User: The target is a DUF2004 domain-containing protein from Bacillaceae.

Target sequence: MESIQLFTKFMGLHADTAIDERKISFESTELYQDEIDEKLIPIMHLKQLPNPIQFDTLLYEDDKGNDWIAGIVVNPATNVREYIVLIHNGQPIVNEFLL

Starting nanobody, numbered sequentially along the chain: QVQLQESGGGLVQPGGSLRLSCAASGRGSIFRPMSWFRQAPGKEREFVATAGFDPDNTFYADSVQGRFTVSRDNAKNTVYLQMNSLKPEDTAVYYCAIIRREDEDDDDYYWGQGTQVTVSS

The two are predicted to dock like this:
């Protein structure tokens, strides 16, 4: 499942508003684990992820003015999406391995 | 692209205080540390402070420790620098920066435009 579809799926589980995928902003970047705060991704989860992390970042502002941000870890060797953090109004509300 | 917008600079007397702000916009910026650097005339740009996503994950240059406080509002993706007990040697252009590594040997940053802080009688 691609990162945009994952973001839309996870927002849909938590949002009570319609999602317009055309308004989703997308960036792929590389981050070293020591650049990522432990409270954003728990250290026990980080230990199971690559270093550096290939990180798809997705942003969406809904029609009520809420900010939605996802970080999705992509395995660079397999291109499999392995992990999602979902942030709602500056607070991480999802931290999950994907399979 | 990431954009950084600093504000809050000005002229202040020694012993005074200023609060700088930097709003970040752009994709992925919330996951990267946000930092303050400064550059005095004729000197190299030097590190001042950094704020991680977690308020307990902050770092300061020795020259500002105990006088400056960095903080971050994650919902607004904004970093603040509270500068107290200002000294003439704090006079500089203050830059907001977001860390970005391009390879293991280089630090890379997105930079703001800078805001002037002048501490003078």
């Amino acid at each position: 499942m691609e990162s945009i579809q994952l973001f839309t799926k996870f927002m849909g589980l938590h949002a009570d508003t319609a999602i317009d995928e055309r308004k989703i902003s997308f960036e792929s970047t590389e981050l070293y684990q020591d650049e990522i705060d432990e409270k954003l991704i728990p250290i026990m989860h980080l230990k199971q992820l690559p270093n550096p992390i290939q990180f798809d970042t997705l942003l969406y502002e809904d029609d009520k003015g809420n900010d939605w941000i996802a970080g999705i870890v992509v395995n660079p060797a397999t291109n499999v999406r392995e992990y999602i953090v979902l942030i709602h109004n500056g607070q991480p509300i999802v931290n999950e391995f994907l399979l | 692209q990431v954009q950084l917008q600093e504000s809050g600079g000005g002229l202040v007397q020694p012993g005074g205080s200023l609060r700088l702000s930097c709003a970040a916009s752009g994709r992925g910026s919330i996951f990267r540390p946000m930092s303050w650097f400064r550059q005095a005339p004729g000197k190299e740009r030097e590190f001042v402070a950094t704020a991680g996503f977690d308020p307990d994950n902050t770092f300061y240059a020795d020259s500002v420790q105990g006088r400056f406080t960095v903080s971050r509002d994650n919902a607004k993706n904004t970093v603040y620098l509270q500068m107290n007990s200002l000294k003439p040697e704090d006079t500089a252009v203050y830059y907001c920066a977001i860390i970005r590594r391009e390879d293991e040997d280089d630090d890379d940053y997105y930079w703001g435009q800078g805001t002037q802080v002048t501490v003078s009688s």

Reply: Every structure and binding outcome here is predicted from a modeled interface, not measured.

User: What consequence does changing the binder's Pro33 to Ala and Asp103 to Tyr have for binding?

Reply: Essentially none is predicted, so the starting design remains the reference. Position 33 in CDR1 only grazes target Glu35, and position 103 in CDR3 only grazes target Tyr32, before and after. Elsewhere, binder Ala75 gains contact with target Asp67, while binder Phe31 loses target Ile69.

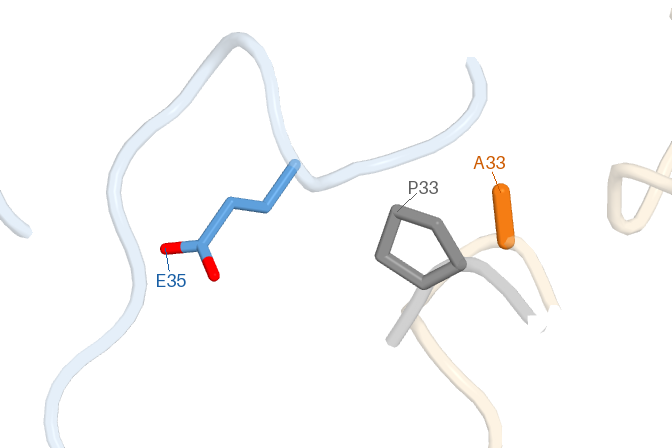
Pro33 to Ala beside target Glu35, with the old side chain gray, the new one orange and the target residue blue. Each close-up shows one of several predicted models, with close polar atoms joined by dashes; only those that persist from model to model count as bonds in the text.

User: Would Pro33 to Lys with Arg101 to Glu make the nanobody bind any differently?

Reply: No, predicted binding is about the same, and the reference stays. Binder Arg101 in CDR3 rests against target Tyr32, and Pro33 is marginal. The mutant cannot be placed reliably, so contacts do not explain why these charge changes are tolerated.

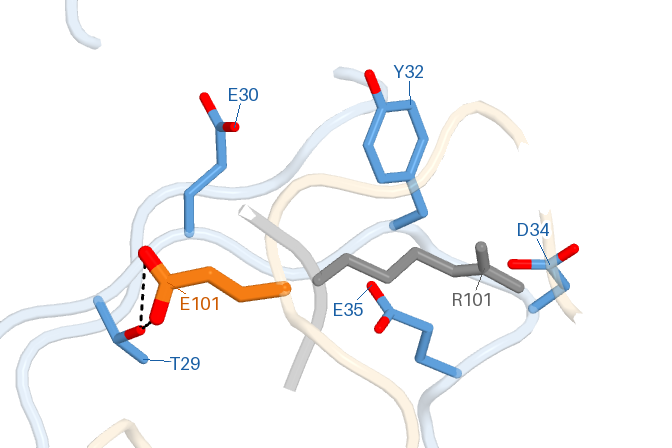
Arg101 to Glu, with target Tyr32, Asp34 and Glu35.

User: Explain briefly how Ile30 to Leu with Asp54 to Trp changes binding.

Reply: The pair leaves predicted binding as is and is not kept. In the reference, Ile30 in CDR1 touches target Ile69. Asp54 in CDR2 forms a salt bridge with target Lys39 and a backbone hydrogen bond with target Asp37, whose like charge lies close. Attraction and repulsion may partly cancel there, but the mutant's pose is uncertain.

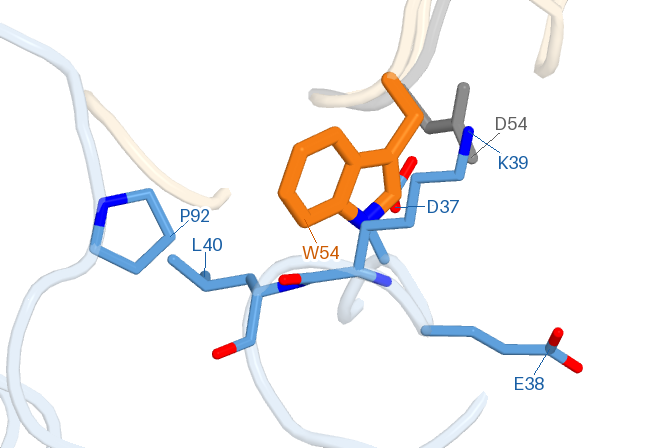
Asp54 to Trp, overlaid on the earlier pose, with target Asp37, Lys39 and Leu40.

User: Does Asp103 to Ser leave binding intact?

Reply: Yes, and it improves predicted binding, making this mutant the reference. Serine, like aspartate, only brushes target Tyr32, but binder Arg101 gains a backbone hydrogen bond to target Glu35. A small neutral residue may help CDR3 settle against this acidic stretch. Charge may not be the whole story, since the mutant containing Tyr103 shows no gain.

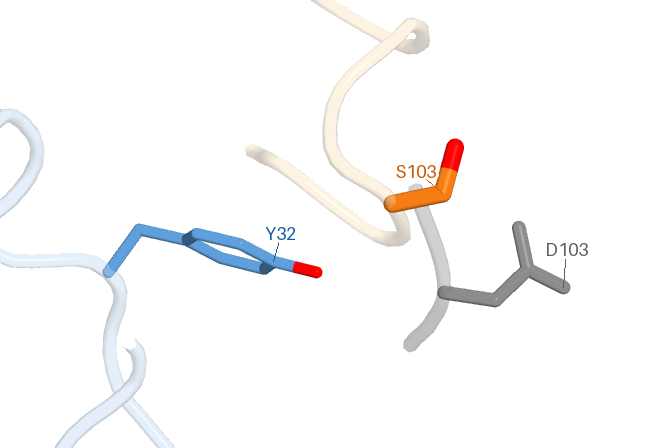
Asp103 to Ser beside target Tyr32.

User: If I pass over Arg32 to Gly with Phe53 to Trp, do I miss a better binder?

Reply: No, predicted binding declines. In the reference, Arg32 in CDR1 touches target Leu31 and forms a salt bridge with Glu35, while Phe53 in CDR2 lies against target Asp37, Leu40, Ile87 and Gly90. Glycine may loosen its loop, or tryptophan may be too bulky. The mutant has no dependable pose, and neither replacement can be singled out.

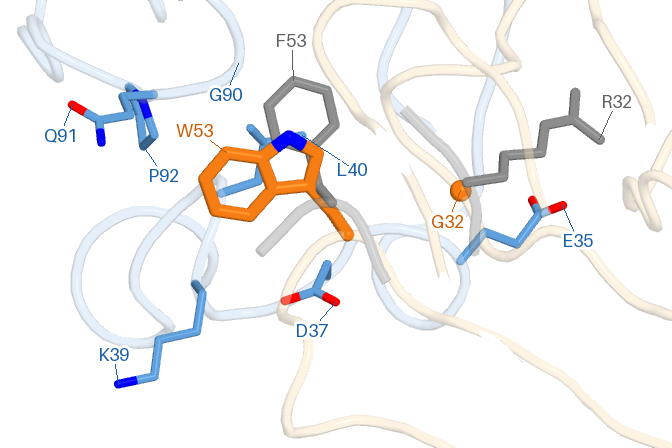
Arg32 to Gly and Phe53 to Trp, with target Glu35, Asp37 and Leu40.

User: What do Asp56 to Gly and Asn57 to Leu do to binding?

Reply: Predicted binding becomes weaker, so neither is kept. In CDR2, position 56 has no lasting target contact either way. Position 57 trades a hydrogen bond to target Asp37 for packing against Lys39. That may be a poor exchange on a charged surface, though glycine's flexibility could also contribute.

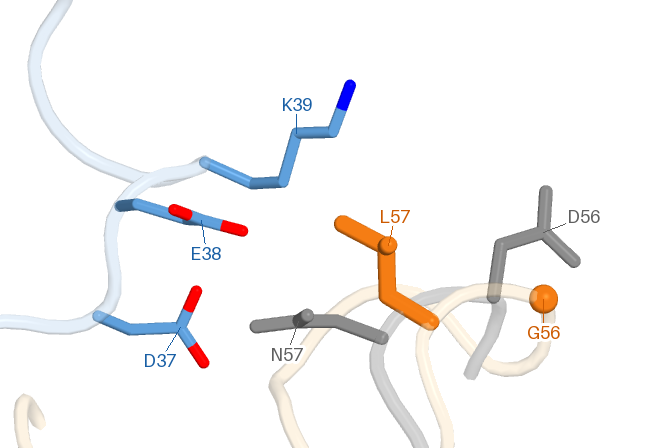
Asp56 to Gly and Asn57 to Leu, with target Asp37, Glu38 and Lys39.

User: Would a mutant with Ile30 to Met and Phe31 to Thr bind differently from the reference?

Reply: Yes, far more weakly in the prediction, and with no reliable placement. Binder Ile30 touches only target Ile69, but its CDR1 neighbor Phe31 nestles among target Leu31, Leu40, Phe55, Thr57, Ile69, Gly71 and Ile87. Threonine is probably too small and polar for that largely hydrophobic patch, although this pair does not isolate it.

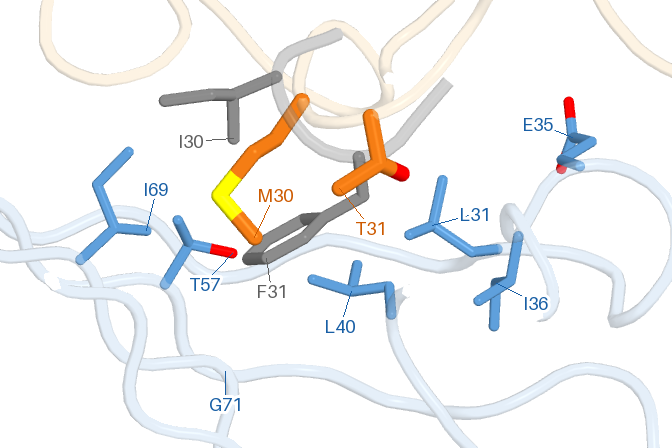
Ile30 to Met and Phe31 to Thr, with target Leu31, Leu40 and Ile69.

User: How does Arg101 to Gln change binding?

Reply: It sharply erodes predicted binding. Binder Arg101 now lies against target Tyr32, forms a salt bridge with Asp34 and makes a backbone hydrogen bond to Glu35. The mutant's pose is unresolved, but neutral glutamine cannot supply the bridge. The starting design lacks that bridge, which may be why it tolerates the mutant containing Glu101.

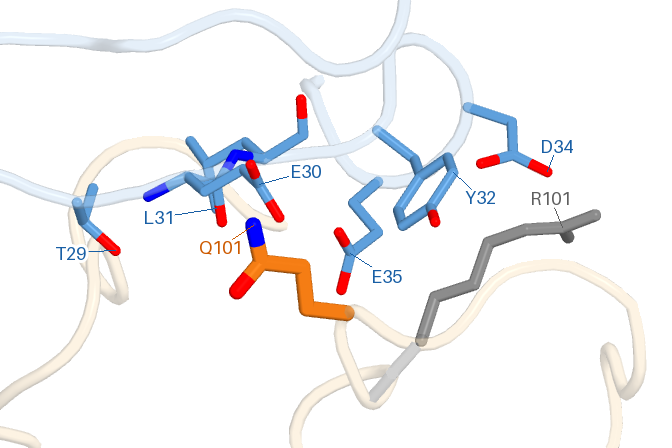
Arg101 to Gln, overlaid on the earlier pose, with target Tyr32, Asp34 and Glu35.

User: Does binding survive Phe53 to Leu with Arg101 to Lys?

Reply: Yes, and it is predicted to improve greatly, so this becomes the reference. Lys101 preserves arginine's contacts, including the salt bridge to target Asp34. Leu53 keeps target Asp37, Leu40 and Ile87 and exchanges Gly90 for Ile69. The smaller, branched side chain may fit this hydrophobic surface better, but the gain belongs to the pair.

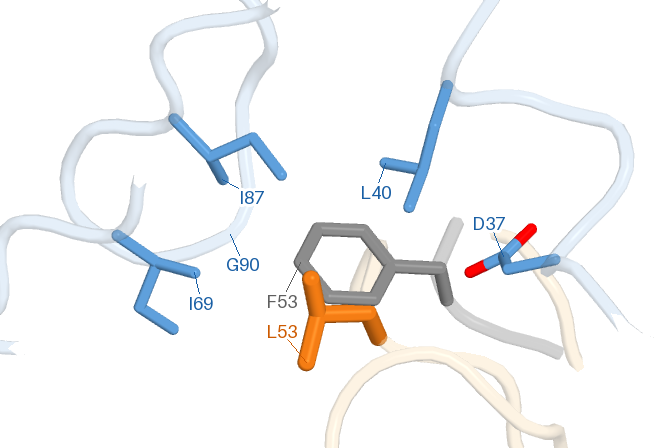
Phe53 to Leu, with target Asp37, Leu40, Ile69, Ile87 and Gly90.

User: Would dropping Leu53 to Pro mean missing a better binder?

Reply: No, it is expected to bind about the same, and Leu53 stays. Proline still touches target Asp37 and Leu40 but loses Ile69, Ile87 and the backbone hydrogen bond to Asp37. Shifts elsewhere may compensate: binder Phe31 reaches target Ala70, and binder Arg27 takes over from Gly28 in bonding to target Glu27.

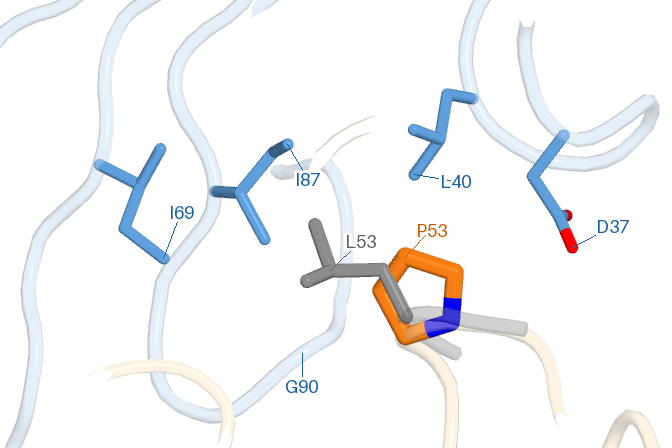
Leu53 to Pro, with target Asp37, Leu40, Ile69 and Ile87.

User: What consequence does Gly26 to Ser have?

Reply: Modeled binding becomes weaker, so glycine stays. Gly26 in CDR1 hardly reaches target Glu27, whereas serine hydrogen-bonds to it. Binder Arg27 also gains bonds to target Ser25 and Glu27, while binder Gly28 loses its backbone bond to that glutamate. These contacts do not explain the decline; the loop may need glycine's backbone freedom.

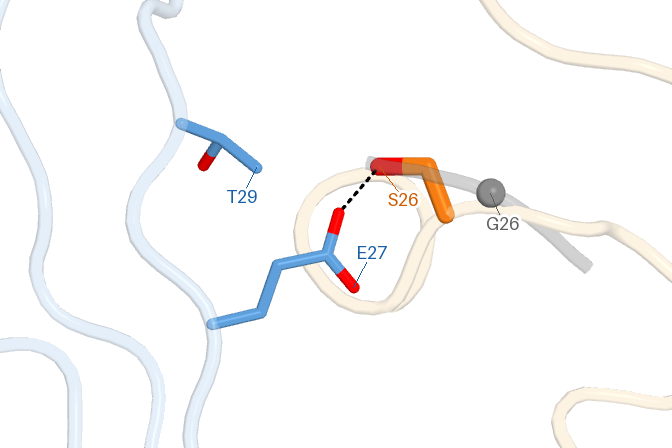
Gly26 to Ser, with target Glu27 and Thr29.

User: Would Phe31 to Ser with Pro55 to Leu leave the nanobody binding any differently?

Reply: Yes, it is predicted to bind far more weakly, with no trustworthy pose. Binder Pro55 in CDR2 touches only target Gly90, whereas Phe31 covers the hydrophobic patch and bonds backbone to backbone with target Asp37. Losing the ring is the likelier cause, though the two effects are not separated here.

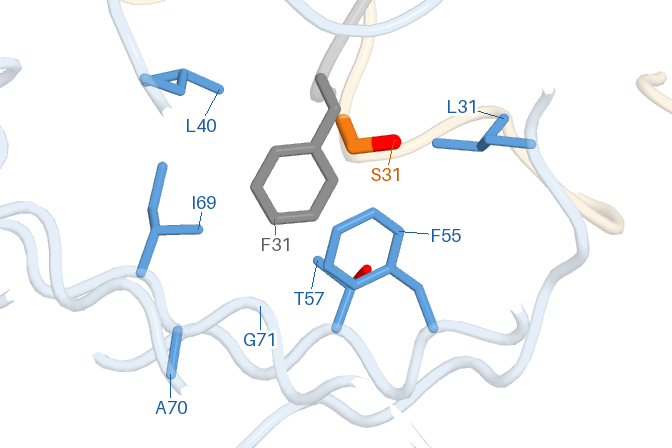
Phe31 to Ser, with target Leu31, Leu40, Phe55 and Ile69.

User: Explain how Asp54 to Ile with Ser103 to Thr changes binding.

Reply: It erodes predicted binding, and the reference stands. Ile54 keeps the contacts with target Asp37 and Lys39 but trades a hydrogen bond to Gln91 for packing against Pro92. Thr103, like serine, only skims target Tyr32. Binder Phe31 also loses target Ile87, suggesting that either replacement, or both, disturbs the central packing.

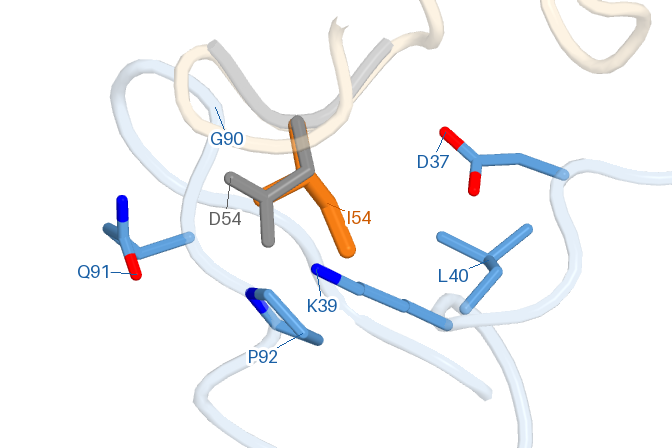
Asp54 to Ile, with target Asp37, Lys39, Gln91 and Pro92.

User: Does Asp54 to Thr leave binding intact?

Reply: Yes, predicted binding is essentially untouched, and Asp54 stays. Threonine retains the backbone hydrogen bond to target Asp37 but gives up Lys39 and Gln91, while binder Leu53 picks up target Gly90. The aspartate's side-chain contacts therefore seem dispensable.

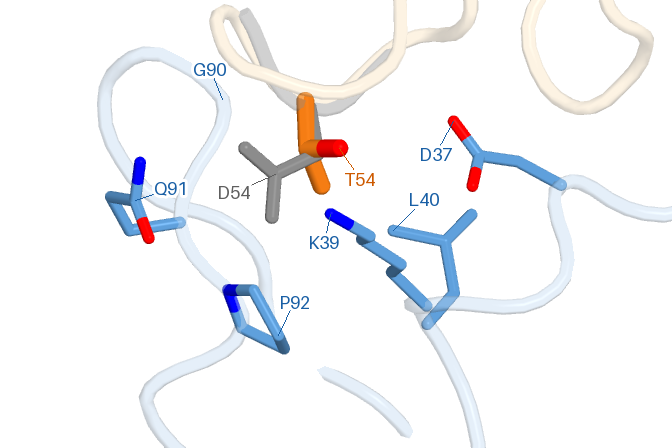
Asp54 to Thr, with target Asp37, Lys39 and Gln91.

User: If I skip Arg32 to Ser, do I miss a better binder?

Reply: Yes, it is predicted to bind better and becomes the reference. Arginine's packing against target Leu31 and salt bridge with Glu35 give way to a hydrogen bond to the Glu35 backbone. Binder Phe31 gains target Ala70, and binder Ala75 gains target Asp67. A short polar side chain may let CDR1 seat more closely, using a hydroxyl that glycine lacks.

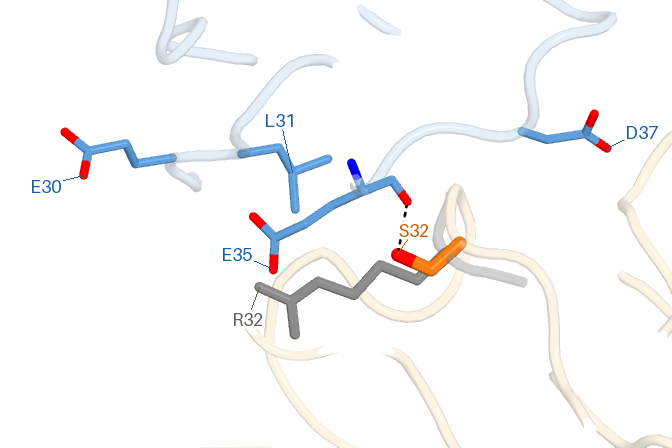
Arg32 to Ser, with target Leu31, Glu35 and Asp37.

User: What does Phe31 to Ser do to binding on its own?

Reply: Predicted binding becomes far weaker. In the reference, the ring contacts target Leu31, Phe55, Thr57, Ile69, Ala70, Gly71 and Ile87, all in strands. The mutant cannot be positioned with confidence, and serine presumably leaves that surface uncovered. This single replacement shows that losing binder Phe31 is enough for a large predicted drop.

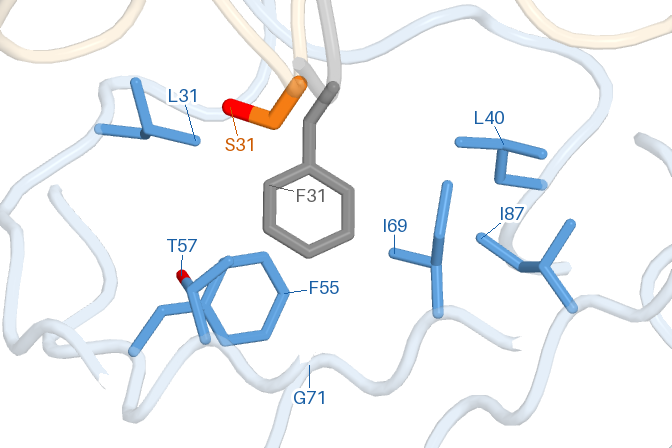
Phe31 to Ser, overlaid on the earlier pose, with target Leu31, Phe55, Ile69 and Ile87.

User: Would Pro55 to Ile with Glu102 to Lys make any difference to binding?

Reply: Yes, the mutant is predicted to bind far more weakly. Binder Pro55 grazes target Asn89 and Gln91, while isoleucine finds no stable partner. Position 102 in CDR3 shifts from brushing target Tyr32 to brushing Asp34. The damage may be indirect: binder Leu53 loses its backbone bond to target Asp37, and the recent contacts with target Ala70 and Asp67 disappear. Neither replacement can be blamed alone.

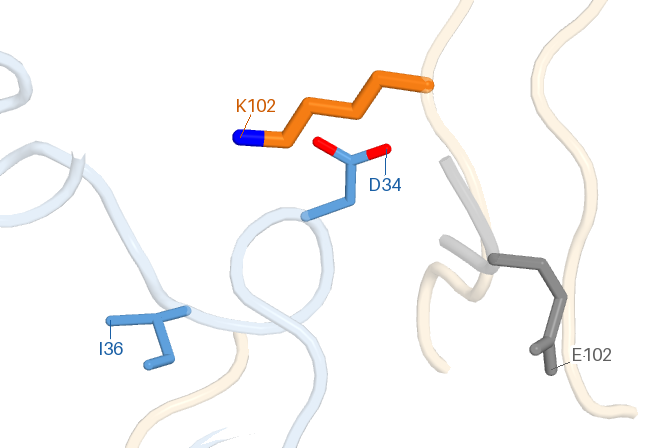
Glu102 to Lys, with the old binder overlaid on the new pose, beside target Asp34 and Ile36.

User: Briefly, how does Phe31 to Arg change binding?

Reply: It severely erodes predicted binding, so Phe31 stays. The ring's seat among target Leu31, Phe55, Ile69 and Ile87 would probably be a costly place to bury a charge, though the mutant's pose is uncertain. Size alone seems no substitute for a hydrophobic ring.

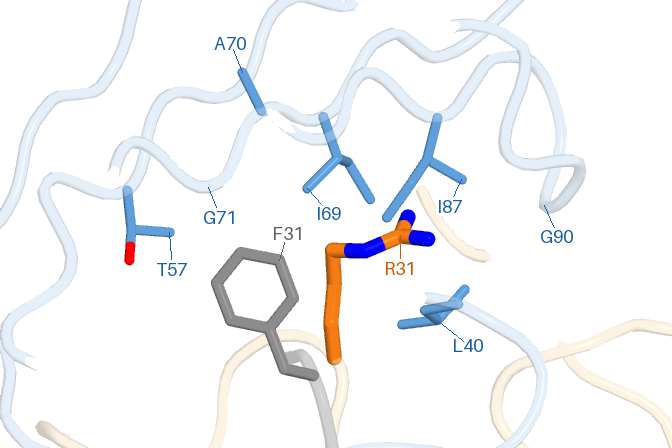
Phe31 to Arg, overlaid on the earlier pose, with target Leu40, Thr57, Ile69 and Ile87.

User: Do Asn57 to Asp and Ile99 to Tyr leave binding intact?

Reply: Yes, and they improve predicted binding, so both are kept. Asn57 simply rests against target Lys39; aspartate adds a salt bridge to it, despite the nearby negative charge of target Asp37. In CDR3, Ile99 touches target Glu35, whereas Tyr99 touches Asp34, and binder Arg100 gains a salt bridge to target Glu35. These charge pairs may outweigh the contacts lost by binder Ala75 with target Asp67, and by binder Glu104 with target Tyr32 and Asn51. Each replacement's share is unknown.

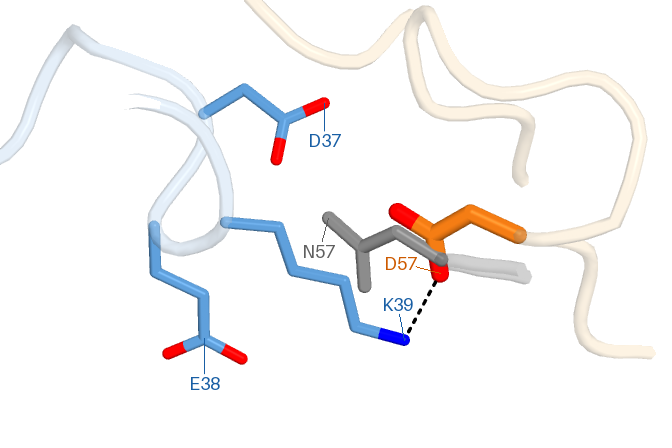
Asn57 to Asp, with target Asp37, Glu38 and Lys39.

User: Which design is best overall?

Reply: The one carrying Arg32 to Ser, Phe53 to Leu, Asn57 to Asp, Ile99 to Tyr, Arg101 to Lys and Asp103 to Ser. It is predicted to bind far better than the start, with a confidently modeled interface.

Final sequence: QVQLQESGGGLVQPGGSLRLSCAASGRGSIFSPMSWFRQAPGKEREFVATAGLDPDDTFYADSVQGRFTVSRDNAKNTVYLQMNSLKPEDTAVYYCAIYRKESEDDDDYYWGQGTQVTVSS

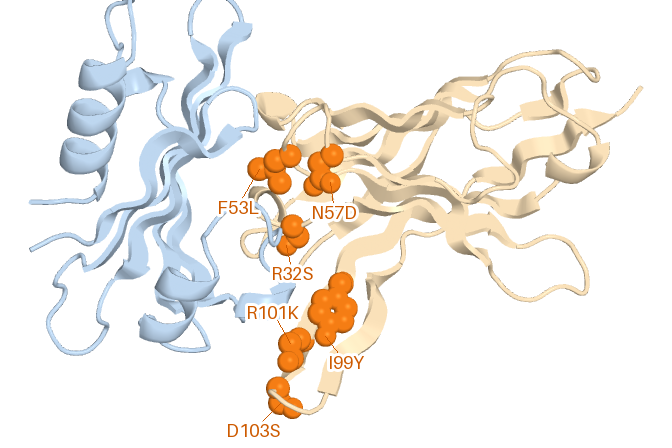
The final complex, with the target pale blue, the binder pale orange and side chains that differ from the start as orange spheres.

User: What does this target want from a binder?

Reply: The predictions favor a hydrophobic center flanked by matched charges. Binder Phe31 covers the target's nonpolar strand surface, supported by Ile30 and by Leu53 against target Leu40. Binder positions 31 and 53 both make backbone hydrogen bonds to target Asp37.

Around that center, they favor positive side chains at binder positions 101 and 100, facing target Asp34 and Glu35, and small polar serines at binder positions 32 and 103. Binder Asp57, facing target Lys39, is favored together with Tyr99. Binder position 54 is more permissive.

They argue against small polar or charged replacements for Phe31, neutralizing position 101 once its salt bridge forms, and serine in place of Gly26. Pro55 is safest retained, although it changes only alongside other replacements. An added hydrogen bond or salt bridge does not by itself mean better predicted binding; it seems to help only when the loops still sit well on the target.